Engineer: The site on acyl-coenzyme A thioesterase THEM4 is mostly loop, with leucines and prolines mixed among charged side chains and backbone polar groups. How can a helical minibinder cover the greasy parts while satisfying the polar ones?

The target is: MASLAIQDLYPPEFAHCFGCGPSNAHGHHLKSYLVGHETIARFMPDAKYSGGVPDHVYGGMIASLLDCHGTASAAAFAYQAEGRQAGDGREAIRFVTASLKVDFKKPTPLGVELVVKGVLRSLEARKAWIDLTLTAGQQTCAVGEMLAIRLPDQRSE

The starting binder is: DELRRYRRLLARIRAAIRDFADARRNFGDLVERLGEVLADYDPDDPEQRRMMRRFFRMLARQINDFARDNPDVRRRLRDLGGDDDDFRRRLQ

Analyst: We can examine that trial by trial, comparing each variant with the parent, the best design up to that point. The structures and the direction of every change in binding are computed predictions, unconfirmed by measurement.

Engineer: What does D65Y, in the binder's fourth helix, do?

Analyst: Predicted affinity increases, and this becomes the parent. The aspartate has no steady partner, whereas the tyrosine lies against target P12, E13 and H16 and hydrogen-bonds to that histidine. It probably helps by covering loop surface while removing a negative charge near E13. The pose also shifts, rearranging contacts along the second helix.

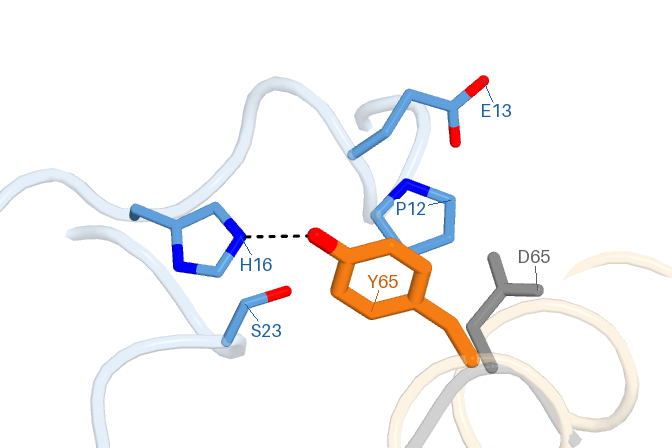
Binder D65Y by target P12, E13, H16 and S23, with the old binder laid onto the new pose, the old side chain gray, the new one orange and target residues blue. Here and below, any dashes link polar atoms that lie close in one sampled model; a bond that most other predictions lack is treated as absent in the text.

Engineer: And F55E/Y65I, both in the fourth helix?

Analyst: Predicted binding is much weaker. In the parent, binder F55 rests against target S3, L4 and L9. Glutamate would bring a charge to those leucines, and isoleucine cannot make Y65's hydrogen bond. The variant has no reliable pose, so these are inferences, and either replacement could be responsible.

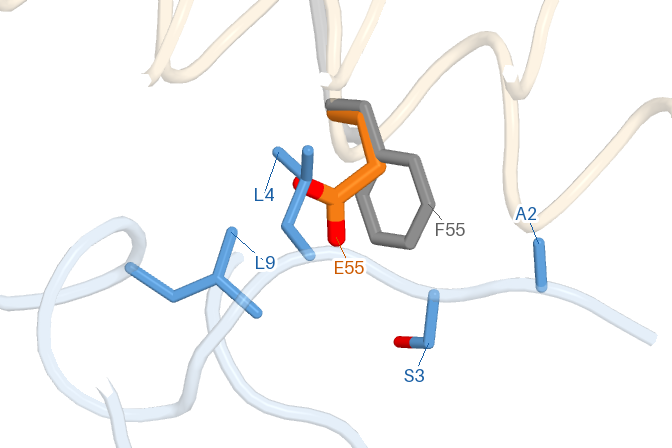
Binder F55E near target A2, S3, L4 and L9, with the variant laid onto the parent's pose.

Engineer: What about F55L alone?

Analyst: Predicted affinity decreases sharply, again without a trustworthy pose. Leucine is still hydrophobic, so greasiness alone appears insufficient. The surface around target L4 and L9 probably needs the reach and flat face of an aromatic ring.

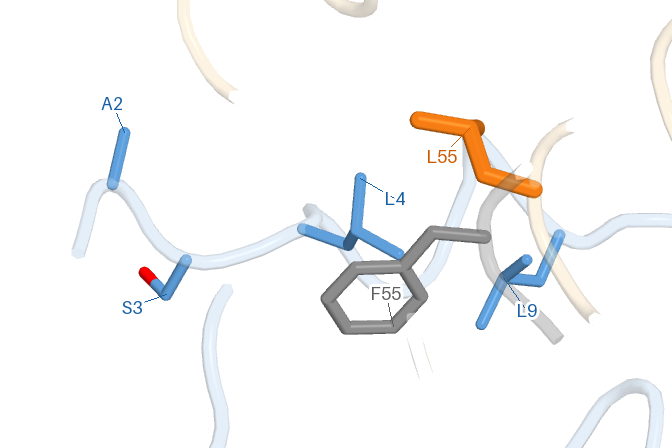
Binder F55L beside target A2, S3, L4 and L9.

Engineer: How does R25Q/Y65R fare?

Analyst: Predicted binding is weaker. Binder R65 forms a salt bridge with target E13 but gives up the tyrosine's contacts with P12 and H16. In the second helix, Q25 bonds to the backbone of target S23, replacing the arginine's contacts with A25 and H29. An exposed salt bridge may be poor payment for the ring, though the second replacement and a shifted pose cloud that reading.

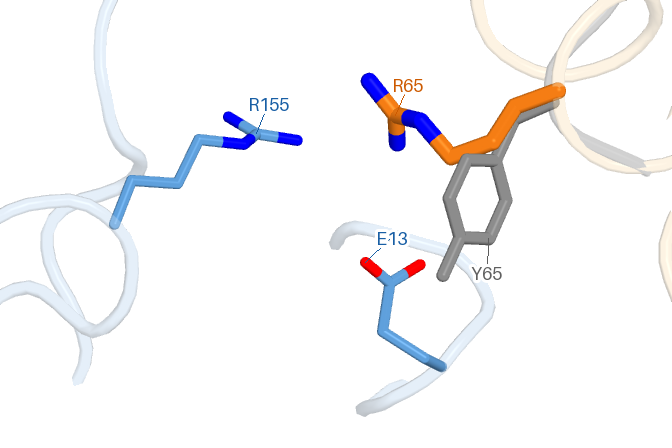
Binder Y65R with target E13 and R155, the old binder laid onto the new pose.

Engineer: What happens with N26A/F55Y?

Analyst: Predicted affinity increases, and both replacements pass into the parent. Binder Y55 keeps the ring against target L4 and L9 and adds a hydrogen bond to the L4 backbone. In the second helix, A26 loses the asparagine's bonds to the backbone of target P22 and A25, but its own backbone bonds to S23. Tyrosine plausibly suits a greasy patch edged by polar backbone, but its share of the gain is not isolated.

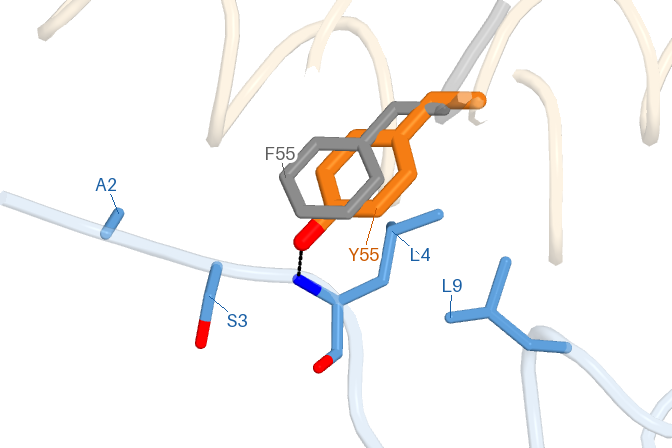
Binder F55Y beside target A2, S3, L4 and L9.

Engineer: Where does R25K/Y65N lead?

Analyst: To far weaker predicted binding. Binder R25 touches target A25, and Y65 covers P12 and E13, but neither new side chain finds a lasting partner. Asparagine probably lacks the ring's reach, although the lysine may contribute to the loss.

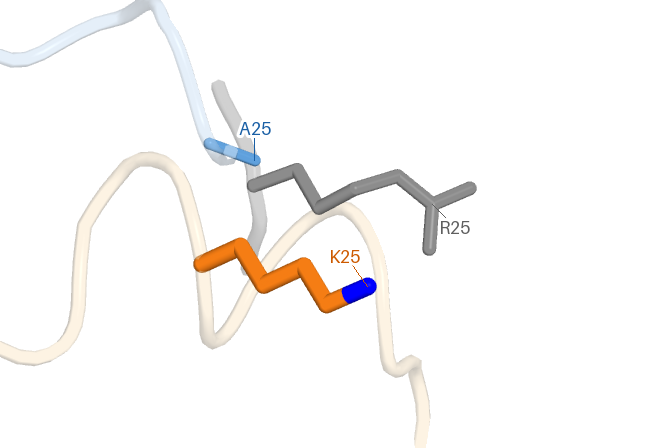
Binder R25K near target A25.

Engineer: What is the result of Y55L/R57Y?

Analyst: Predicted affinity falls steeply, and no dependable pose emerges. Binder R57 only grazes target G87 and D88 in the parent, while Y55 provides both packing and a backbone bond at L4. Given F55L, I suspect the loss of that ring, so we learn little about tyrosine at 57.

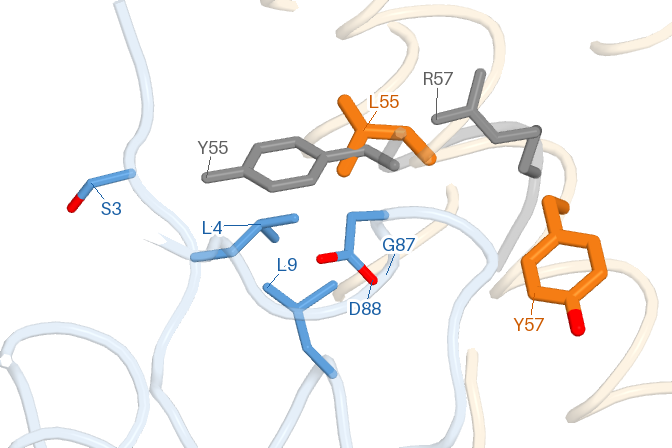
Binder Y55L/R57Y with target S3, L4, L9, G87 and D88.

Engineer: And V37G, in the third helix?

Analyst: Predicted binding becomes much weaker. The valine sits against target A2, S3 and L4, whereas glycine merely brushes M1. Binder Y41 and M52 pick up contacts with that methionine, apparently without compensating. Removing the side chain likely leaves the target's N-terminal stretch poorly supported, and glycine may also loosen the helix.

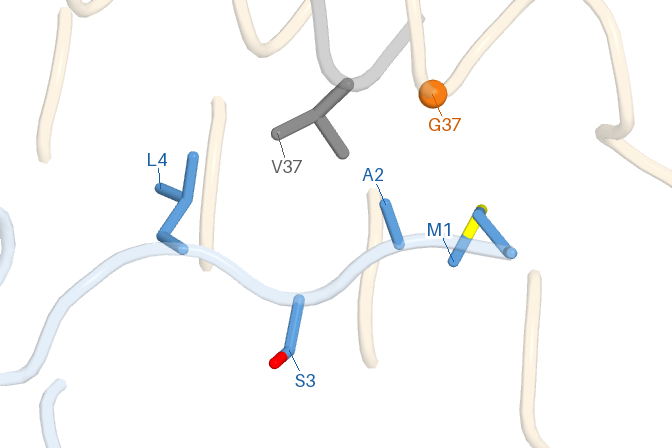
Binder V37G beside target M1, A2, S3 and L4.

Engineer: What does Y55L/R57P give?

Analyst: A large decrease in predicted affinity. The pose shifts, and binder L55 scarcely reaches target L9, with the tyrosine's hold on L4 gone. Binder P57 has no steady target contact, and a proline may distort the fourth helix. Both could matter, though leucine at 55 again accompanies a loss.

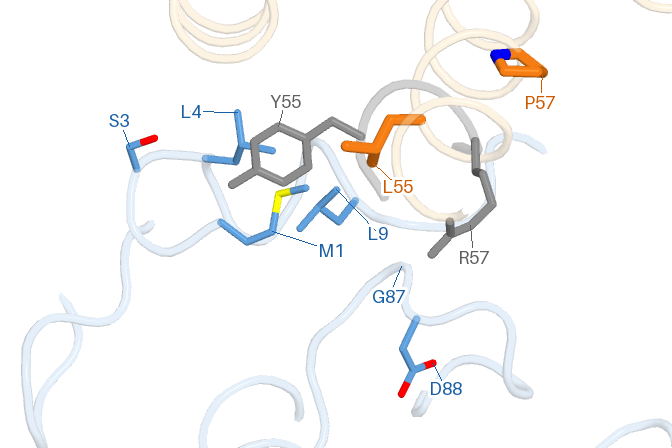
Binder Y55L/R57P with target M1, S3, L4, L9, G87 and D88.

Engineer: How about L30I/Q62R, in the third and fourth helices?

Analyst: Predicted binding is stronger, making this the new parent. Binder R62 retains the glutamine's contact with target P12 and its bond to the Y10 backbone, and also reaches the D8 backbone and P22. Arginine's length and multiple hydrogen-bond donors suit a loop offering backbone carbonyls. Binder I30 touches target D8 where leucine touched L4, while binder R33 trades its D8 salt bridge for contact with L4 and a bond to the S3 backbone. The credit belongs to the pair.

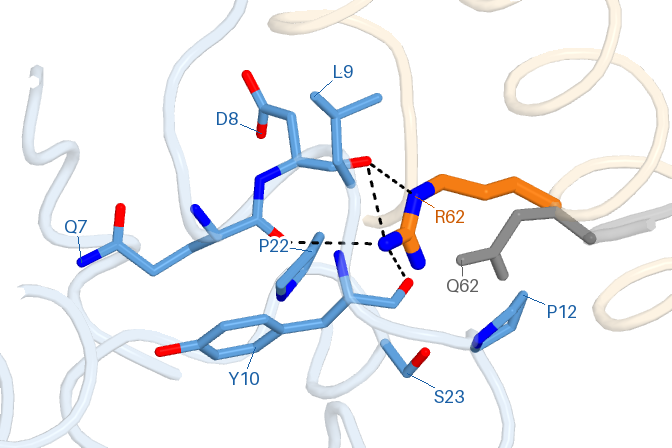
Binder Q62R among target Q7, D8, L9, Y10, P12, P22 and S23.

Engineer: What follows from R62Y?

Analyst: Predicted affinity is essentially unchanged, so the parent keeps arginine. The tyrosine preserves the bond to the target Y10 backbone and loses the one to D8, but spreads across Y10, P11, P12, A15 and P22. Broader packing seems to offset the lost bond, suggesting that positive charge is not essential here.

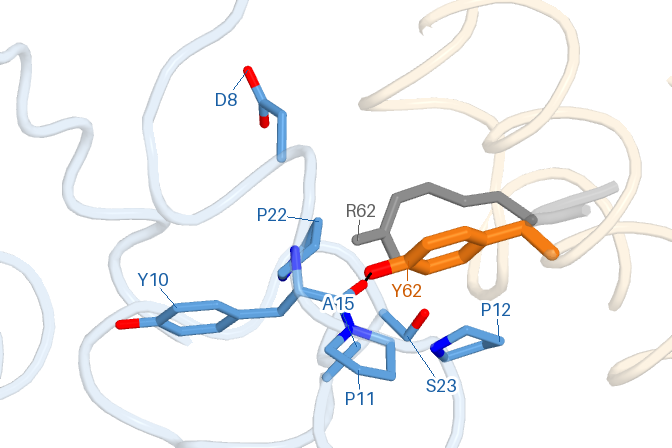
Binder R62Y among target D8, Y10, P11, P12, A15, P22 and S23.

Engineer: And Y65E?

Analyst: Predicted affinity decreases. The glutamate still touches target P12 and hydrogen-bonds to both H16 and S23, but it no longer lies against E13 and H16. Since this replacement comes alone, it suggests that hydrogen bonds cannot substitute for the ring's coverage. Negative charge near target E13 may add a penalty.

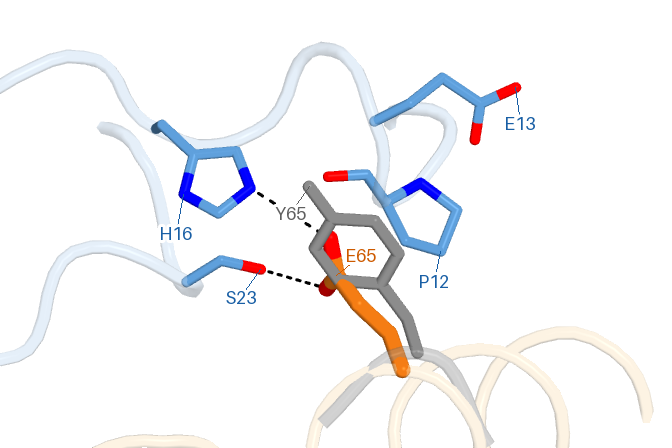
Binder Y65E near target P12, E13, H16 and S23.

Engineer: What comes of Y55V/R62F?

Analyst: Predicted binding is far weaker, and the pose is too uncertain to read contacts from. Valine lacks the ring that binder Y55 sets against target L4 and L9, and phenylalanine cannot make R62's side-chain bonds to the target backbone. Because a ring at 62 is tolerated as tyrosine, I lean toward position 55 as the cause, without excluding 62.

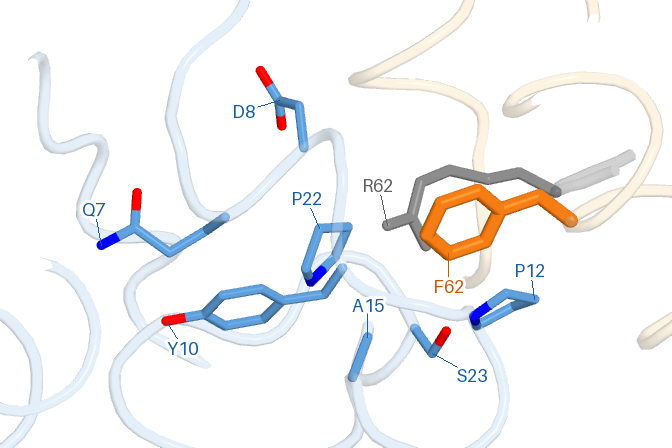
Binder R62F with target Q7, D8, Y10, P12, A15, P22 and S23.

Engineer: What does A26G/Y65D do?

Analyst: It lowers predicted affinity. Binder position 26 has only glancing contact with the target either way, though glycine may destabilize its helix. Binder D65 touches just target P12, surrendering E13 and H16. This reverses the D65Y replacement, so the missing tyrosine is the likelier explanation.

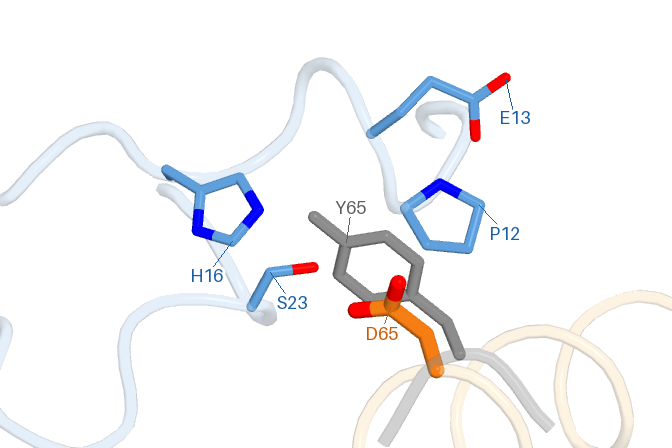
Binder Y65D near target P12, E13, H16 and S23.

Engineer: How does M51Q/R54K, in the fourth helix, compare?

Analyst: Predicted binding stays about level, and the parent stands. Binder K54 keeps the arginine's bond to the target A86 backbone and its contact with G87, but lets go of Q85 and D88. Binder Q51 still touches target M1 and now bonds to Q85. One replacement may be making up for the other.

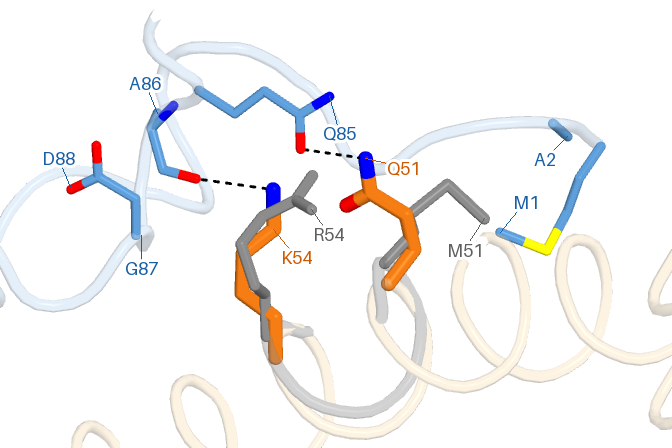
Binder M51Q/R54K with target M1, A2, Q85, A86, G87 and D88.

Engineer: And I30R/D40I, both in the third helix?

Analyst: Predicted affinity decreases greatly. Binder R30 gains a salt bridge with target D8 and touches P22, but it also sits near the like charge of K31. Binder I40 settles against target M1 and A2, which the aspartate hardly reaches. Elsewhere, binder R62 loses its bond to the D8 backbone, and binder D29 its bond to target H29. Repulsion and disturbed neighbours may outweigh the gains, but the contacts do not clearly explain so large a drop.

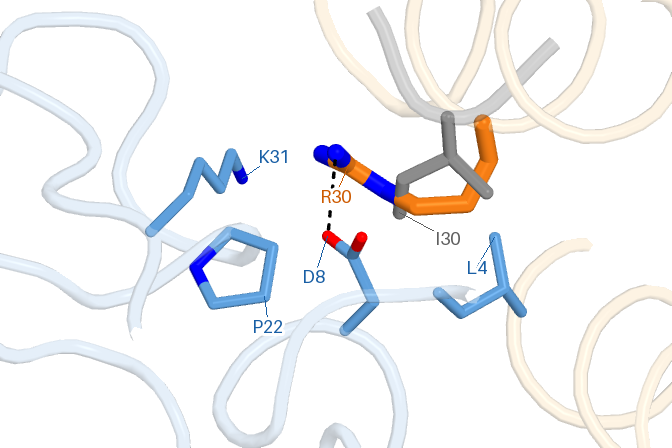
Binder I30R near target L4, D8, P22 and K31.

Engineer: What is the effect of M58I/Y65P?

Analyst: Much weaker predicted binding. Binder M58 leans on target L9, which the shorter, branched isoleucine only skims. Proline at 65 loses all the tyrosine's contacts and may kink the fourth helix. Binder R54 also loses its bond to the target A86 backbone. With so much altered, methionine's own importance remains uncertain.

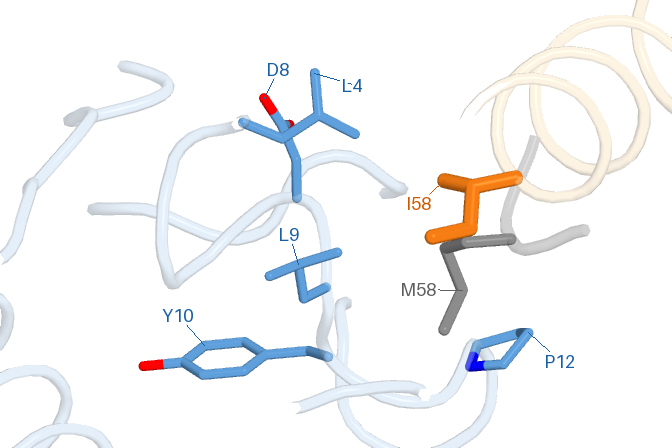
Binder M58I beside target L4, D8, L9, Y10 and P12.

Engineer: What about R61H/R62H?

Analyst: Predicted affinity decreases. Binder H61 still touches target P12 but loses P11 and the arginine's salt bridge with E13. Binder H62 keeps the backbone bonds to target D8 and Y10 and adds one to S23, while leaving P12. The pose shifts, and binder D29 loses its salt bridge with target K31. The lost charge pairs could explain the result, though neither histidine is tested alone.

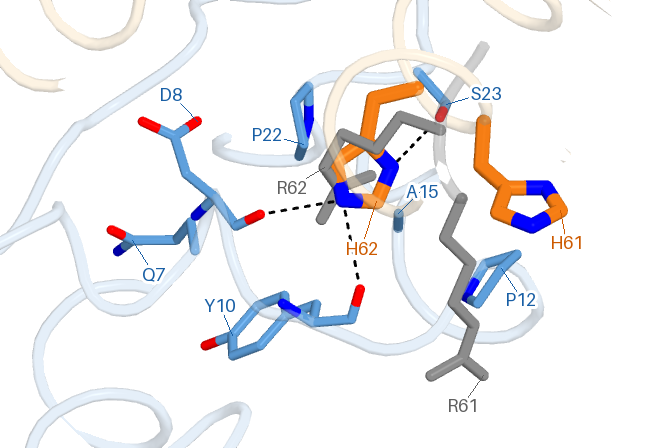
Binder R61H/R62H with target Q7, D8, Y10, P12, A15, P22 and S23.

Engineer: Which design is best overall?

Analyst: The parent established by L30I/Q62R, which carries N26A/L30I/F55Y/Q62R/D65Y relative to the start. Its predicted binding is far stronger than the starting design's, and its interface is modelled with confidence.

Its sequence is: DELRRYRRLLARIRAAIRDFADARRAFGDIVERLGEVLADYDPDDPEQRRMMRRYFRMLARRINYFARDNPDVRRRLRDLGGDDDDFRRRLQ

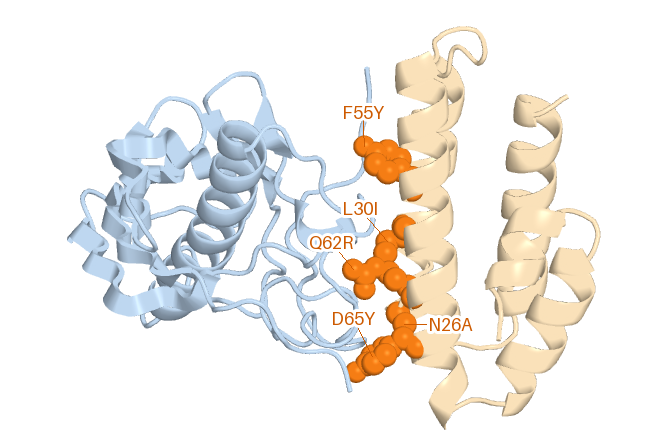
The whole final complex, with the target pale blue, the binder pale orange and the side chains that differ from the start as orange spheres.

Engineer: So what does this target want from a binder?

Analyst: The predictions favor two aromatic anchors on the fourth helix. Binder position 55 takes phenylalanine or tyrosine against target L4 and L9, with tyrosine also bonding to the backbone. Position 65 favors tyrosine across target P12, E13 and H16. Between them, position 62 suits a long hydrogen-bond donor, arginine or tyrosine, that reaches the target Y10 backbone and covers the nearby prolines. On the third helix, valine at 37 supports the target's N-terminal stretch.

With less certainty, they favor keeping binder I30 by target D8, M58 against L9 and R61 paired with E13, while 51 and 54 allow some polar variation together. They disfavor aliphatic side chains at 55, glycine at 37 and acidic ones at 65, and they give no support to helix prolines or to arginine at 30 near target K31. Above all, avoid trading a well-seated ring for an extra salt bridge or hydrogen bond.